# Nanobody edits against a Fis family transcriptional regulator

The target, a Fis family transcriptional regulator from Gammaproteobacteria: MKKTHKKIDNQLRQALTNACEEIKDNIEEFAWLTHQVNFEQFPQSLRVSCYFSNSSSLLDATNSGTCAAIGQIIKVHLSKIAITKFDDSKQITFNSED

The starting nanobody, numbered sequentially along its chain: EVQLVESGGGLVQPGGSLRLSCAASGRTFSISNMAWFRQAPGQEREFVAGILWKGGLTLYADSVRGRFTNSRDNSKNTLYLQMNSLRAEDTAVYYCAADVGGRGLFNTKPGEYDYWGQGTLVTVSS

Modelled complex:
Amino acid sequence: MKKTHKKIDNQLRQALTNACEEIKDNIEEFAWLTHQVNFEQFPQSLRVSCYFSNSSSLLDATNSGTCAAIGQIIKVHLSKIAITKFDDSKQITFNSED
Amino acid sequence: EVQLVESGGGLVQPGGSLRLSCAASGRTFSISNMAWFRQAPGQEREFVAGILWKGGLTLYADSVRGRFTNSRDNSKNTLYLQMNSLRAEDTAVYYCAADVGGRGLFNTKPGEYDYWGQGTLVTVSS
């Protein structure tokens, strides 16, 4: 991995950790998130996977508009590290652990 | 046991600004998820903005995001909606609503709120 890709990856990890902490402070049953990226096609290749503890909480969050709020949090944190071309409607998936 | 009173509505030109307030009586404001809804004539109540009591996270309807700011002051038991860049389609009666002790989830459906104010009219007209 090139030094510039390592720097961007470190920034991504920290921004998404900060986003995860904000989400967990507010959102019932949110468990964790992770990301995948191919730096040769960045930022369009960035995928964020969000997890709720169970499928009923995921359904509630989807139907209530809570997943949309999570997407906005993630987008704001990514913008702080100059990632402004992140499409939260296409680059985030919401899942359950069960 | 919670009474909500909206204020700050009025007539304003397109592009103008208004600030709505929702004053709450009672001790449960600080543990209430709060929301603003609006209702234009002949329409159902439409979600505008929500704020969770735990952590203060906000959600906006797409039609108002970037123009409206929802905030709360627990020391004054008051919810605020700052409305900027107003458009004719923002004309409606605006209601605040409370879900006392609500889960850490937003609710965009009016039937999920226990308490409602009587509303304040906002008219955006040239």
């Amino acid at each position: 991995m090139k030094k510039t890709h390592k720097k961007i990856d470190n920034q991504l990890r920290q921004a998404l950790t900060n986003a995860c902490e904000e989400i967990k402070d507010n959102i019932e049953e949110f468990a964790w998130l992770t990301h995948q990226v191919n730096f040769e096609q960045f930022p369009q290749s960035l995928r964020v996977s969000c997890y709720f503890s169970n499928s009923s909480s995921l359904l509630d969050a989807t139907n209530s508009g809570t997943c949309a709020a999570i997407g906005q949090i993630i987008k704001v944190h990514l913008s702080k590290i100059a990632i402004t071309k992140f499409d939260d409607s296409k680059q985030i998936t919401f899942n359950s652990e069960d | 046991e919670v009474q909500l009173v909206e204020s700050g509505g009025g007539l304003v030109q397109p592009g103008g600004s208004l600030r709505l307030s929702c004053a709450a009586s009672g001790r449960t404001f600080s543990i209430s998820n709060m929301a603003w809804f609006r209702q234009a004539p002949g329409q159902e109540r439409e979600f505008v903005a929500g704020i969770l009591w735990k952590g203060g996270l906000t959600l906006y309807a797409d039609s108002v995001r970037g123009r409206f700011t929802n905030s709360r002051d627990n020391s004054k038991n008051t919810l605020y909606l700052q409305m900027n860049s107003l458009r004719a389609e923002d004309t409606a009666v605006y209601y605040c609503a409370a879900d006392v002790g609500g889960r850490g989830l937003f609710n965009t459906k009016p039937g999920e709120y226990d308490y409602w104010g009587q509303g304040t009219l906002v008219t955006v007209s040239s």

All structures and outcomes here were computed predictions, not measurements.

## CDR2 and CDR3 along target N26 and E28

Trial 1 was K54R+G104H. In CDR2, K54 grazed target D25 and N26; in CDR3, the G104 backbone hydrogen-bonded to target E28. The mutant's predicted binding was diminished. No reliable pose emerged, perhaps because histidine crowded a close backbone approach that suited glycine.

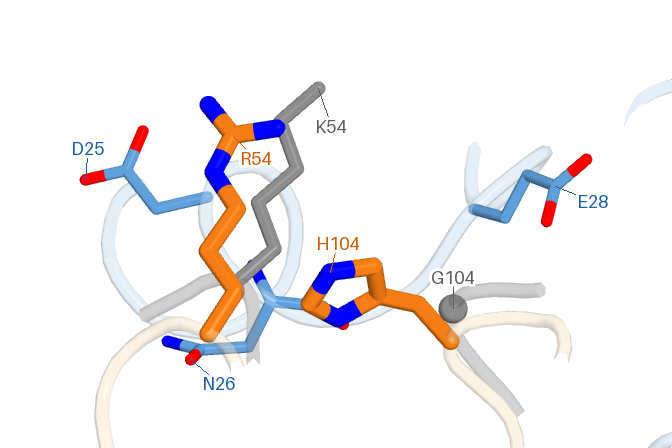
G104H and K54R near target D25, N26 and E28, with old side chains gray, new ones orange and target residues blue. Throughout, dashed lines are the polar contacts of just the one model drawn; the description keeps to bonds found in a majority of the models.

Trial 2 made R103K+G104L+N107G. Binder R103 formed salt bridges with target E28 and D60, beside G104's bonds to E28, while N107 brushed target S64. The variant's modelled affinity was lower than that of the incumbent, the best design so far. Its placement was uncertain, but two edits may have disturbed the hold on target E28.

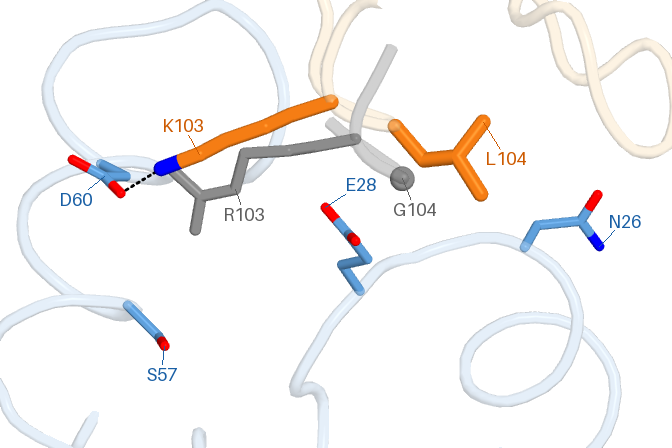
G104L and R103K near target N26, E28, S57 and D60.

Trial 3 tested L52F+L105P+F106Y. L52 lay against target N26, L105 against target A61 and T66, and F106 against target T66 and A69. When these edits entered the incumbent, predicted binding declined. No dependable complex resulted. Proline could have distorted CDR3, though its effect was not isolated.

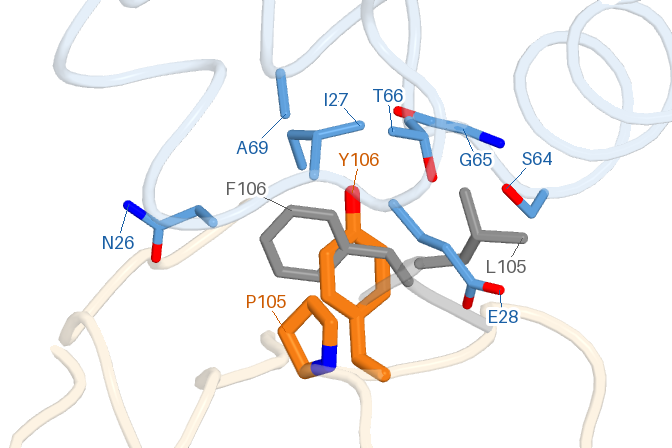
L105P and F106Y laid onto the earlier pose, near target S64, G65, T66 and A69.

Trial 4, K54A+R103D+L105P, changed the lysine skimming target D25, the arginine bridging target E28 and D60, and the leucine on target A61 and T66. Computed binding was diminished. The pose was unresolved, but aspartate would plausibly be repelled by the two acids that arginine had attracted.

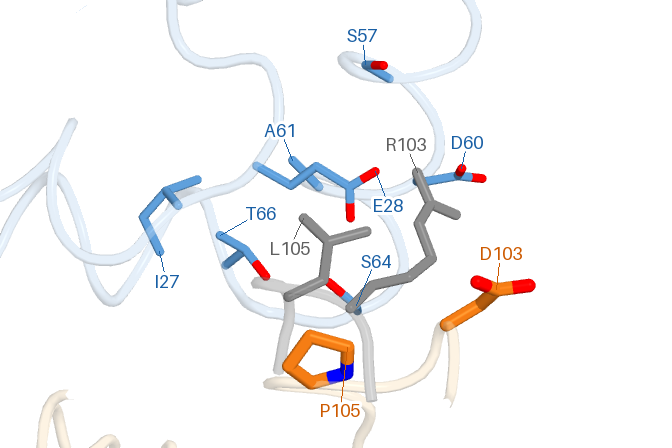
L105P and R103D laid onto the earlier pose, near target E28, D60, A61 and T66.

Trial 5 paired G56A+N107S. The G56 backbone hydrogen-bonded to target N26, and N107 scarcely reached target S64. Expected affinity was lower than the incumbent's. The binder found no clear position; even a methyl group may have been costly if the CDR2 turn relied on glycine's backbone freedom.

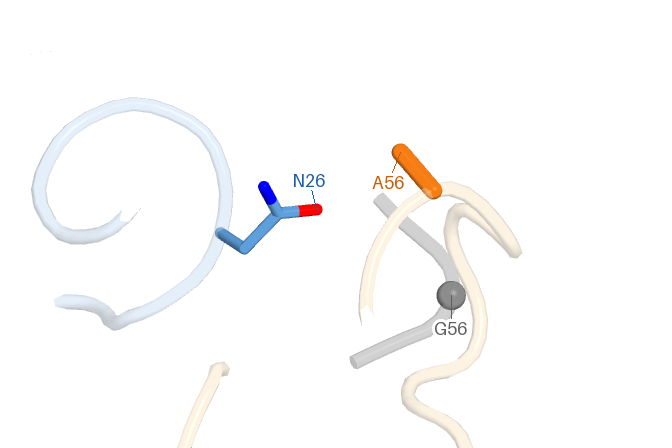
G56A beside target N26.

## The helical surface around target A61 and A69

Trial 6 introduced L57M+L105M. L57 rested on target N26, I27 and I73, with a backbone hydrogen bond to N26, and L105 on target A61 and T66. With these edits, predicted binding improved greatly, and the variant became the incumbent.

M57 kept the old contacts and added target A69 and I70, while M105 settled against target S57, D60 and A61. The backbones of binder G55 and Y60 gained hydrogen bonds to target N26 and Q72, respectively. Methionine is longer and more flexible than branched leucine, which probably allowed a closer fit, although neither edit could be credited alone.

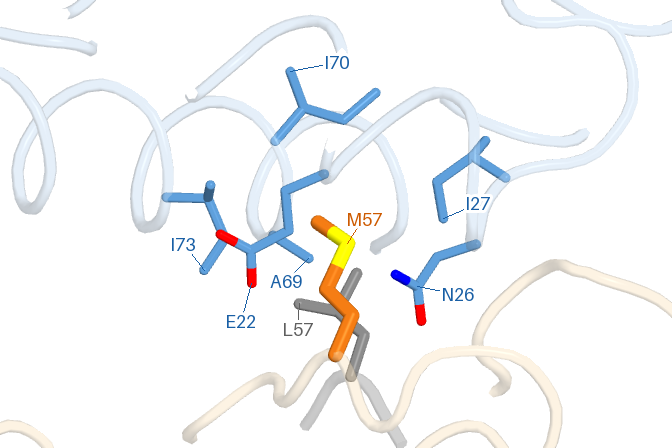
L57M among target N26, I27, A69, I70 and I73.

Trial 7 was T58M+G104L. T58 lightly touched target A69 and Q72, and G104 bonded backbone to backbone with target E28. The mutant's modelled binding was diminished. Both new residues kept those contacts, but binder R103 no longer packed against target E28. The added bulk apparently gained nothing and may have nudged that arginine aside.

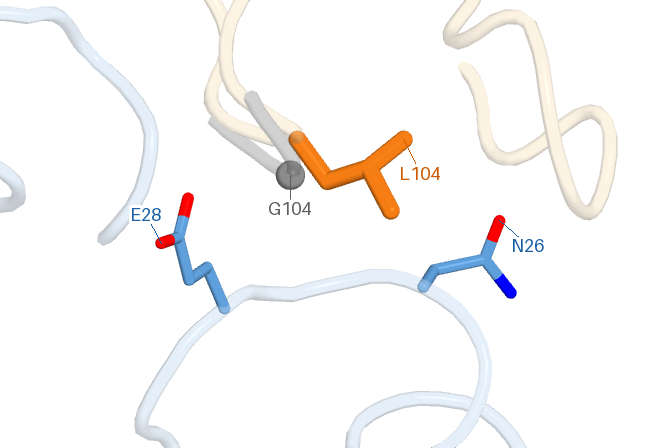
G104L near target N26 and E28.

Trial 8 combined L52F+K54R+F106I. L52 contacted target N26, K54 grazed target D25, and F106 covered target T66 and A69, with backbone bonds to target S64 and T66. Predicted affinity was higher than the incumbent's, and all three edits were carried forward.

F52 spanned target N26, I27 and A69, while R54 leaned on target D25 and made a backbone bond to N26. I106 packed against target G65 and made backbone bonds to it and T66. Binder R103 lost its contacts with target E28, and G104 its bond to that residue's backbone. Broader nonpolar coverage by CDR2 and a reseated CDR3 may have outweighed those losses.

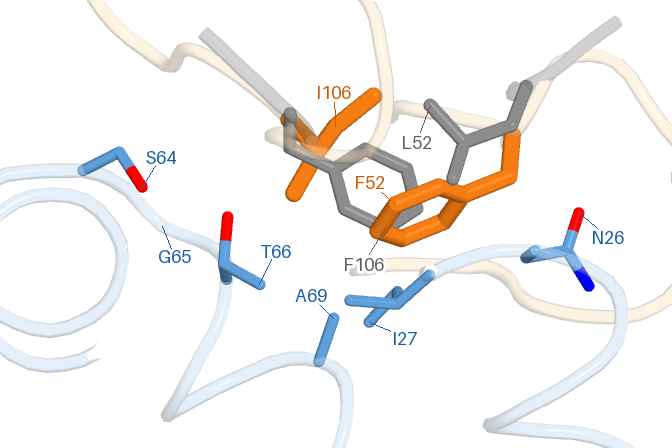
F106I and L52F near target N26, I27, G65, T66 and A69.

## The CDR3 rim near target S64

Trial 9 made N107G+G111E. N107 only brushed target S64, and G111 had no lasting target contact. When the pair was introduced, computed binding improved, giving a new incumbent. Neither new residue touched the target steadily, so their contacts did not explain the gain. An effect on loop shape was one possibility.

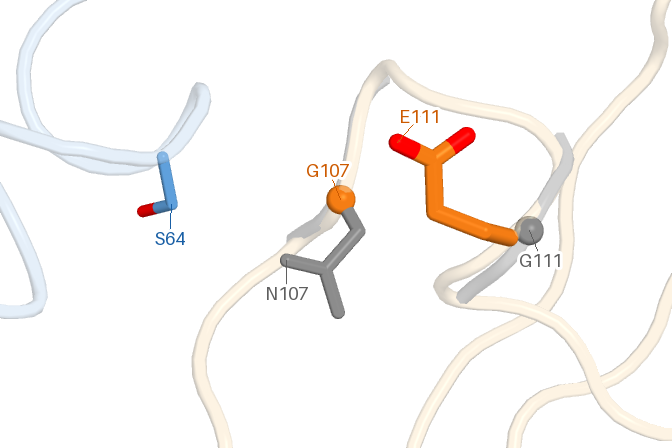
N107G and G111E with target S64.

## The loops facing target I27, D60 and A69

Trial 10 tested M57L+M105S. M57 nestled among target I23, N26, I27, A69 and I73, and M105 lay across target S57, D60, A61 and T66. Predicted binding was sharply diminished. No trustworthy pose remained. Both replacements were shorter than methionine and probably gave up packing at two patches at once.

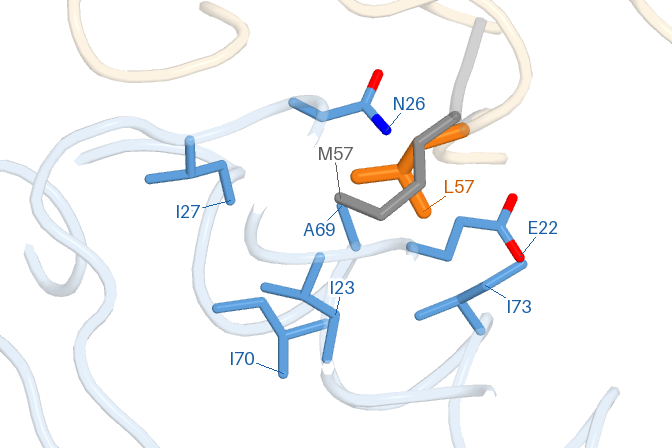
M57L laid onto the earlier pose, near target I23, I27, A69 and I73.

Trial 11, M57L+R103Y+M105H, replaced the same methionines along with R103, which still held a salt bridge to target D60. Modelled affinity was far lower than the incumbent's. The complex could not be placed reliably. Tyrosine could not replace arginine's charge, and histidine may have fitted less readily than a flexible chain.

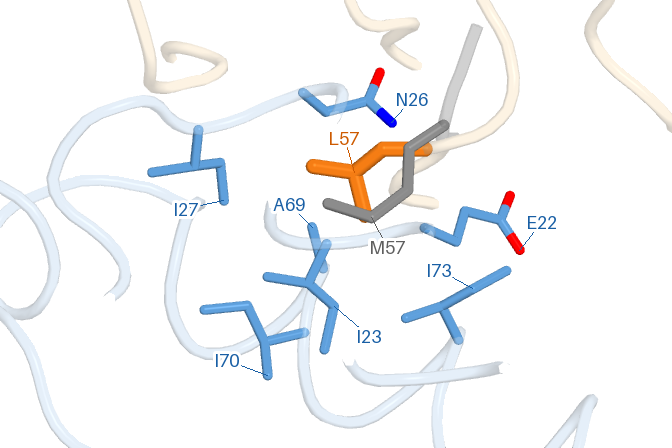
M57L laid onto the earlier pose, beside target N26, I27, I70 and I73.

Trial 12 paired F52Y+R54F. F52 covered target N26, I27 and A69, and R54 by now formed a salt bridge with target E28. With these edits, expected binding declined steeply. No convincing pose appeared. Losing the charge pair or pushing a hydroxyl against nonpolar surface could each have contributed.

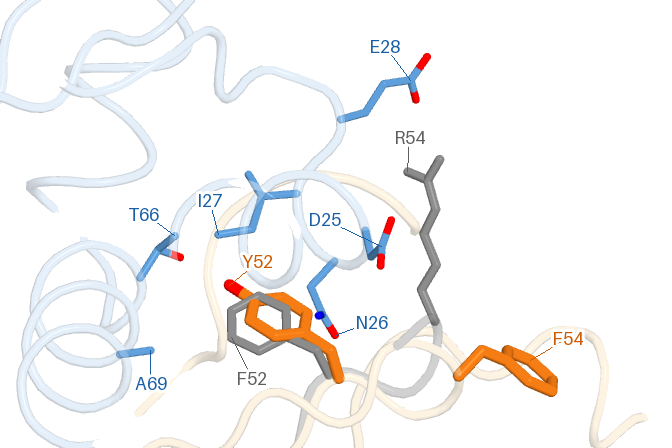
F52Y and R54F laid onto the earlier pose, near target N26, I27, E28 and A69.

Trial 13 was M57Y+T58F+M105D. M57 sat among the target's isoleucines, T58 skimmed target A69 and Q72, and M105 lay on the patch containing target D60. The mutant's computed binding was greatly diminished.

The nanobody adopted a different pose. Y57 met target L16, T17, C20 and L33; F58 packed against target W32, with backbone bonds to target L33 and T34; and D105 touched target Q14. The original site may have disfavored the bulky rings or an acid beside target D60. New contacts alone were no evidence of a better design.

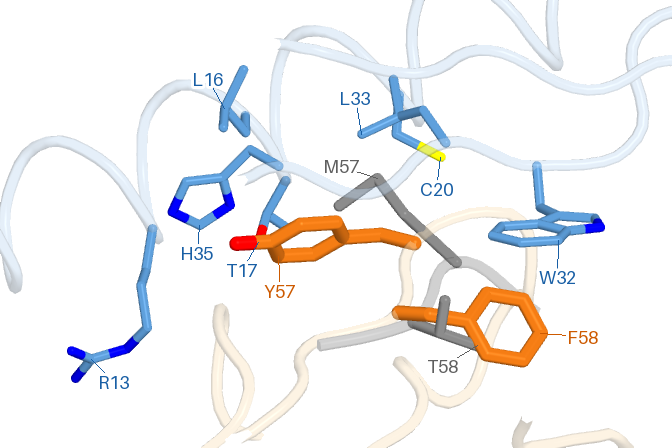
M57Y and T58F near target L16, T17, C20, W32 and L33, with the old binder laid onto the new pose.

## Backbone contacts at target N26 and G65

Trial 14 combined F52L+G56R+I106E. F52 rested on target N26, I27 and A69, the G56 backbone bonded to target N26, and I106 packed against target G65, with backbone bonds to it and T66. Predicted affinity was far below the incumbent's. The pose was indeterminate, possibly because the edits removed a ring and put charges at two close contacts.

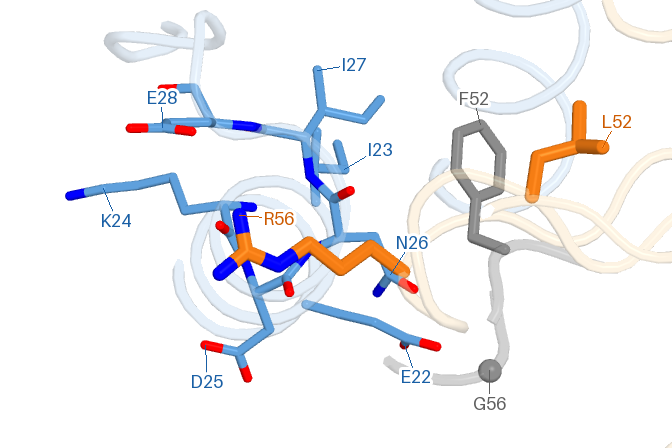
G56R and F52L laid onto the earlier pose, near target D25, N26, I27 and E28.

Trial 15, G56Y+I106Y, again changed the residues bonded to target N26 and to target G65 and T66. When both tyrosines were introduced, modelled binding declined heavily. No clear arrangement emerged. Backbone hydrogen bonds need a close approach, which large rings may have obstructed.

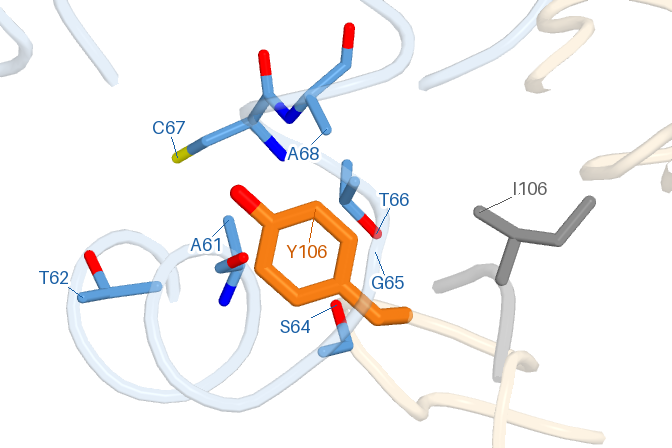
I106Y laid onto the earlier pose, near target S64, G65, T66 and A68.

Trial 16 made M57P+T58R. M57 combined nonpolar packing with a backbone bond to target N26, while T58 grazed target A69 and Q72. Predicted binding was severely diminished. The binder had no reliable placement. Proline lacks both methionine's reach and an amide hydrogen, so it may have disrupted this segment, though the arginine could also have mattered.

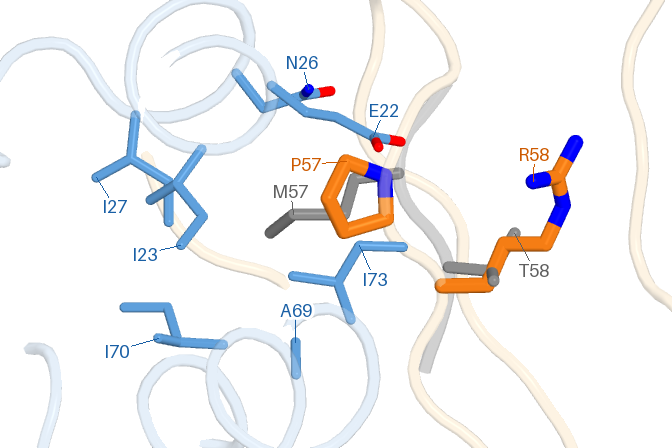
M57P and T58R laid onto the earlier pose, near target I23, N26, I27, A69 and I73.

## The whole interface

The best design overall came from trial 9 and carried L52F+K54R+L57M+L105M+F106I+N107G+G111E. It was predicted to bind far better than the starting nanobody, with a confidently modelled interface.

Its sequence: EVQLVESGGGLVQPGGSLRLSCAASGRTFSISNMAWFRQAPGQEREFVAGIFWRGGMTLYADSVRGRFTNSRDNSKNTLYLQMNSLRAEDTAVYYCAADVGGRGMIGTKPEEYDYWGQGTLVTVSS

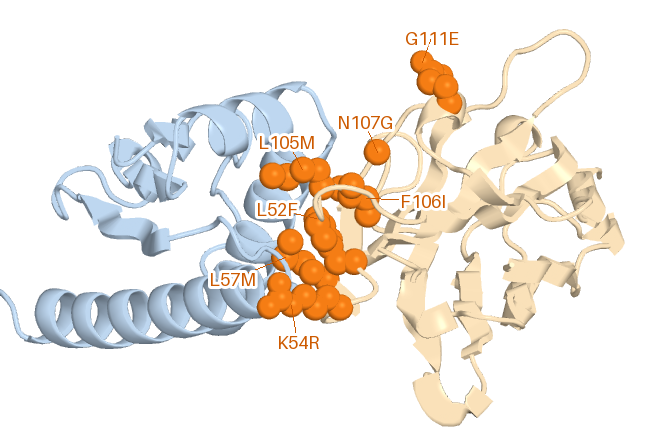
The final complex, with the target pale blue, the binder pale orange and side chains that differ from the start as orange spheres.

The predictions favored nonpolar packing framed by backbone hydrogen bonds. In the binder's CDR2, that meant flexible M57 among target I23, I27 and I73, aromatic F52 over target I27 and A69, and L59 on target G65, A68 and A69, with glycines 55 and 56 bonding to target N26. In CDR3, it meant M105 across target S57, D60, A61 and T66, aliphatic I106 against target G65, and glycine at 104.

The favored design also met the target's acids with arginines: binder R54, R103 and framework R65 paired with target E28, D60 and D88, respectively. Binder G107 and E111 were favored as a pair, without steady contacts.

The predictions weighed against variants that enlarged binder G56 or G104, replaced either methionine, removed the positive charge at 54 or 103, or put tyrosine at 52 or 106 or an acid at 105 or 106. Because every trial changed several residues, these preferences were firmer for the combinations than for any single edit.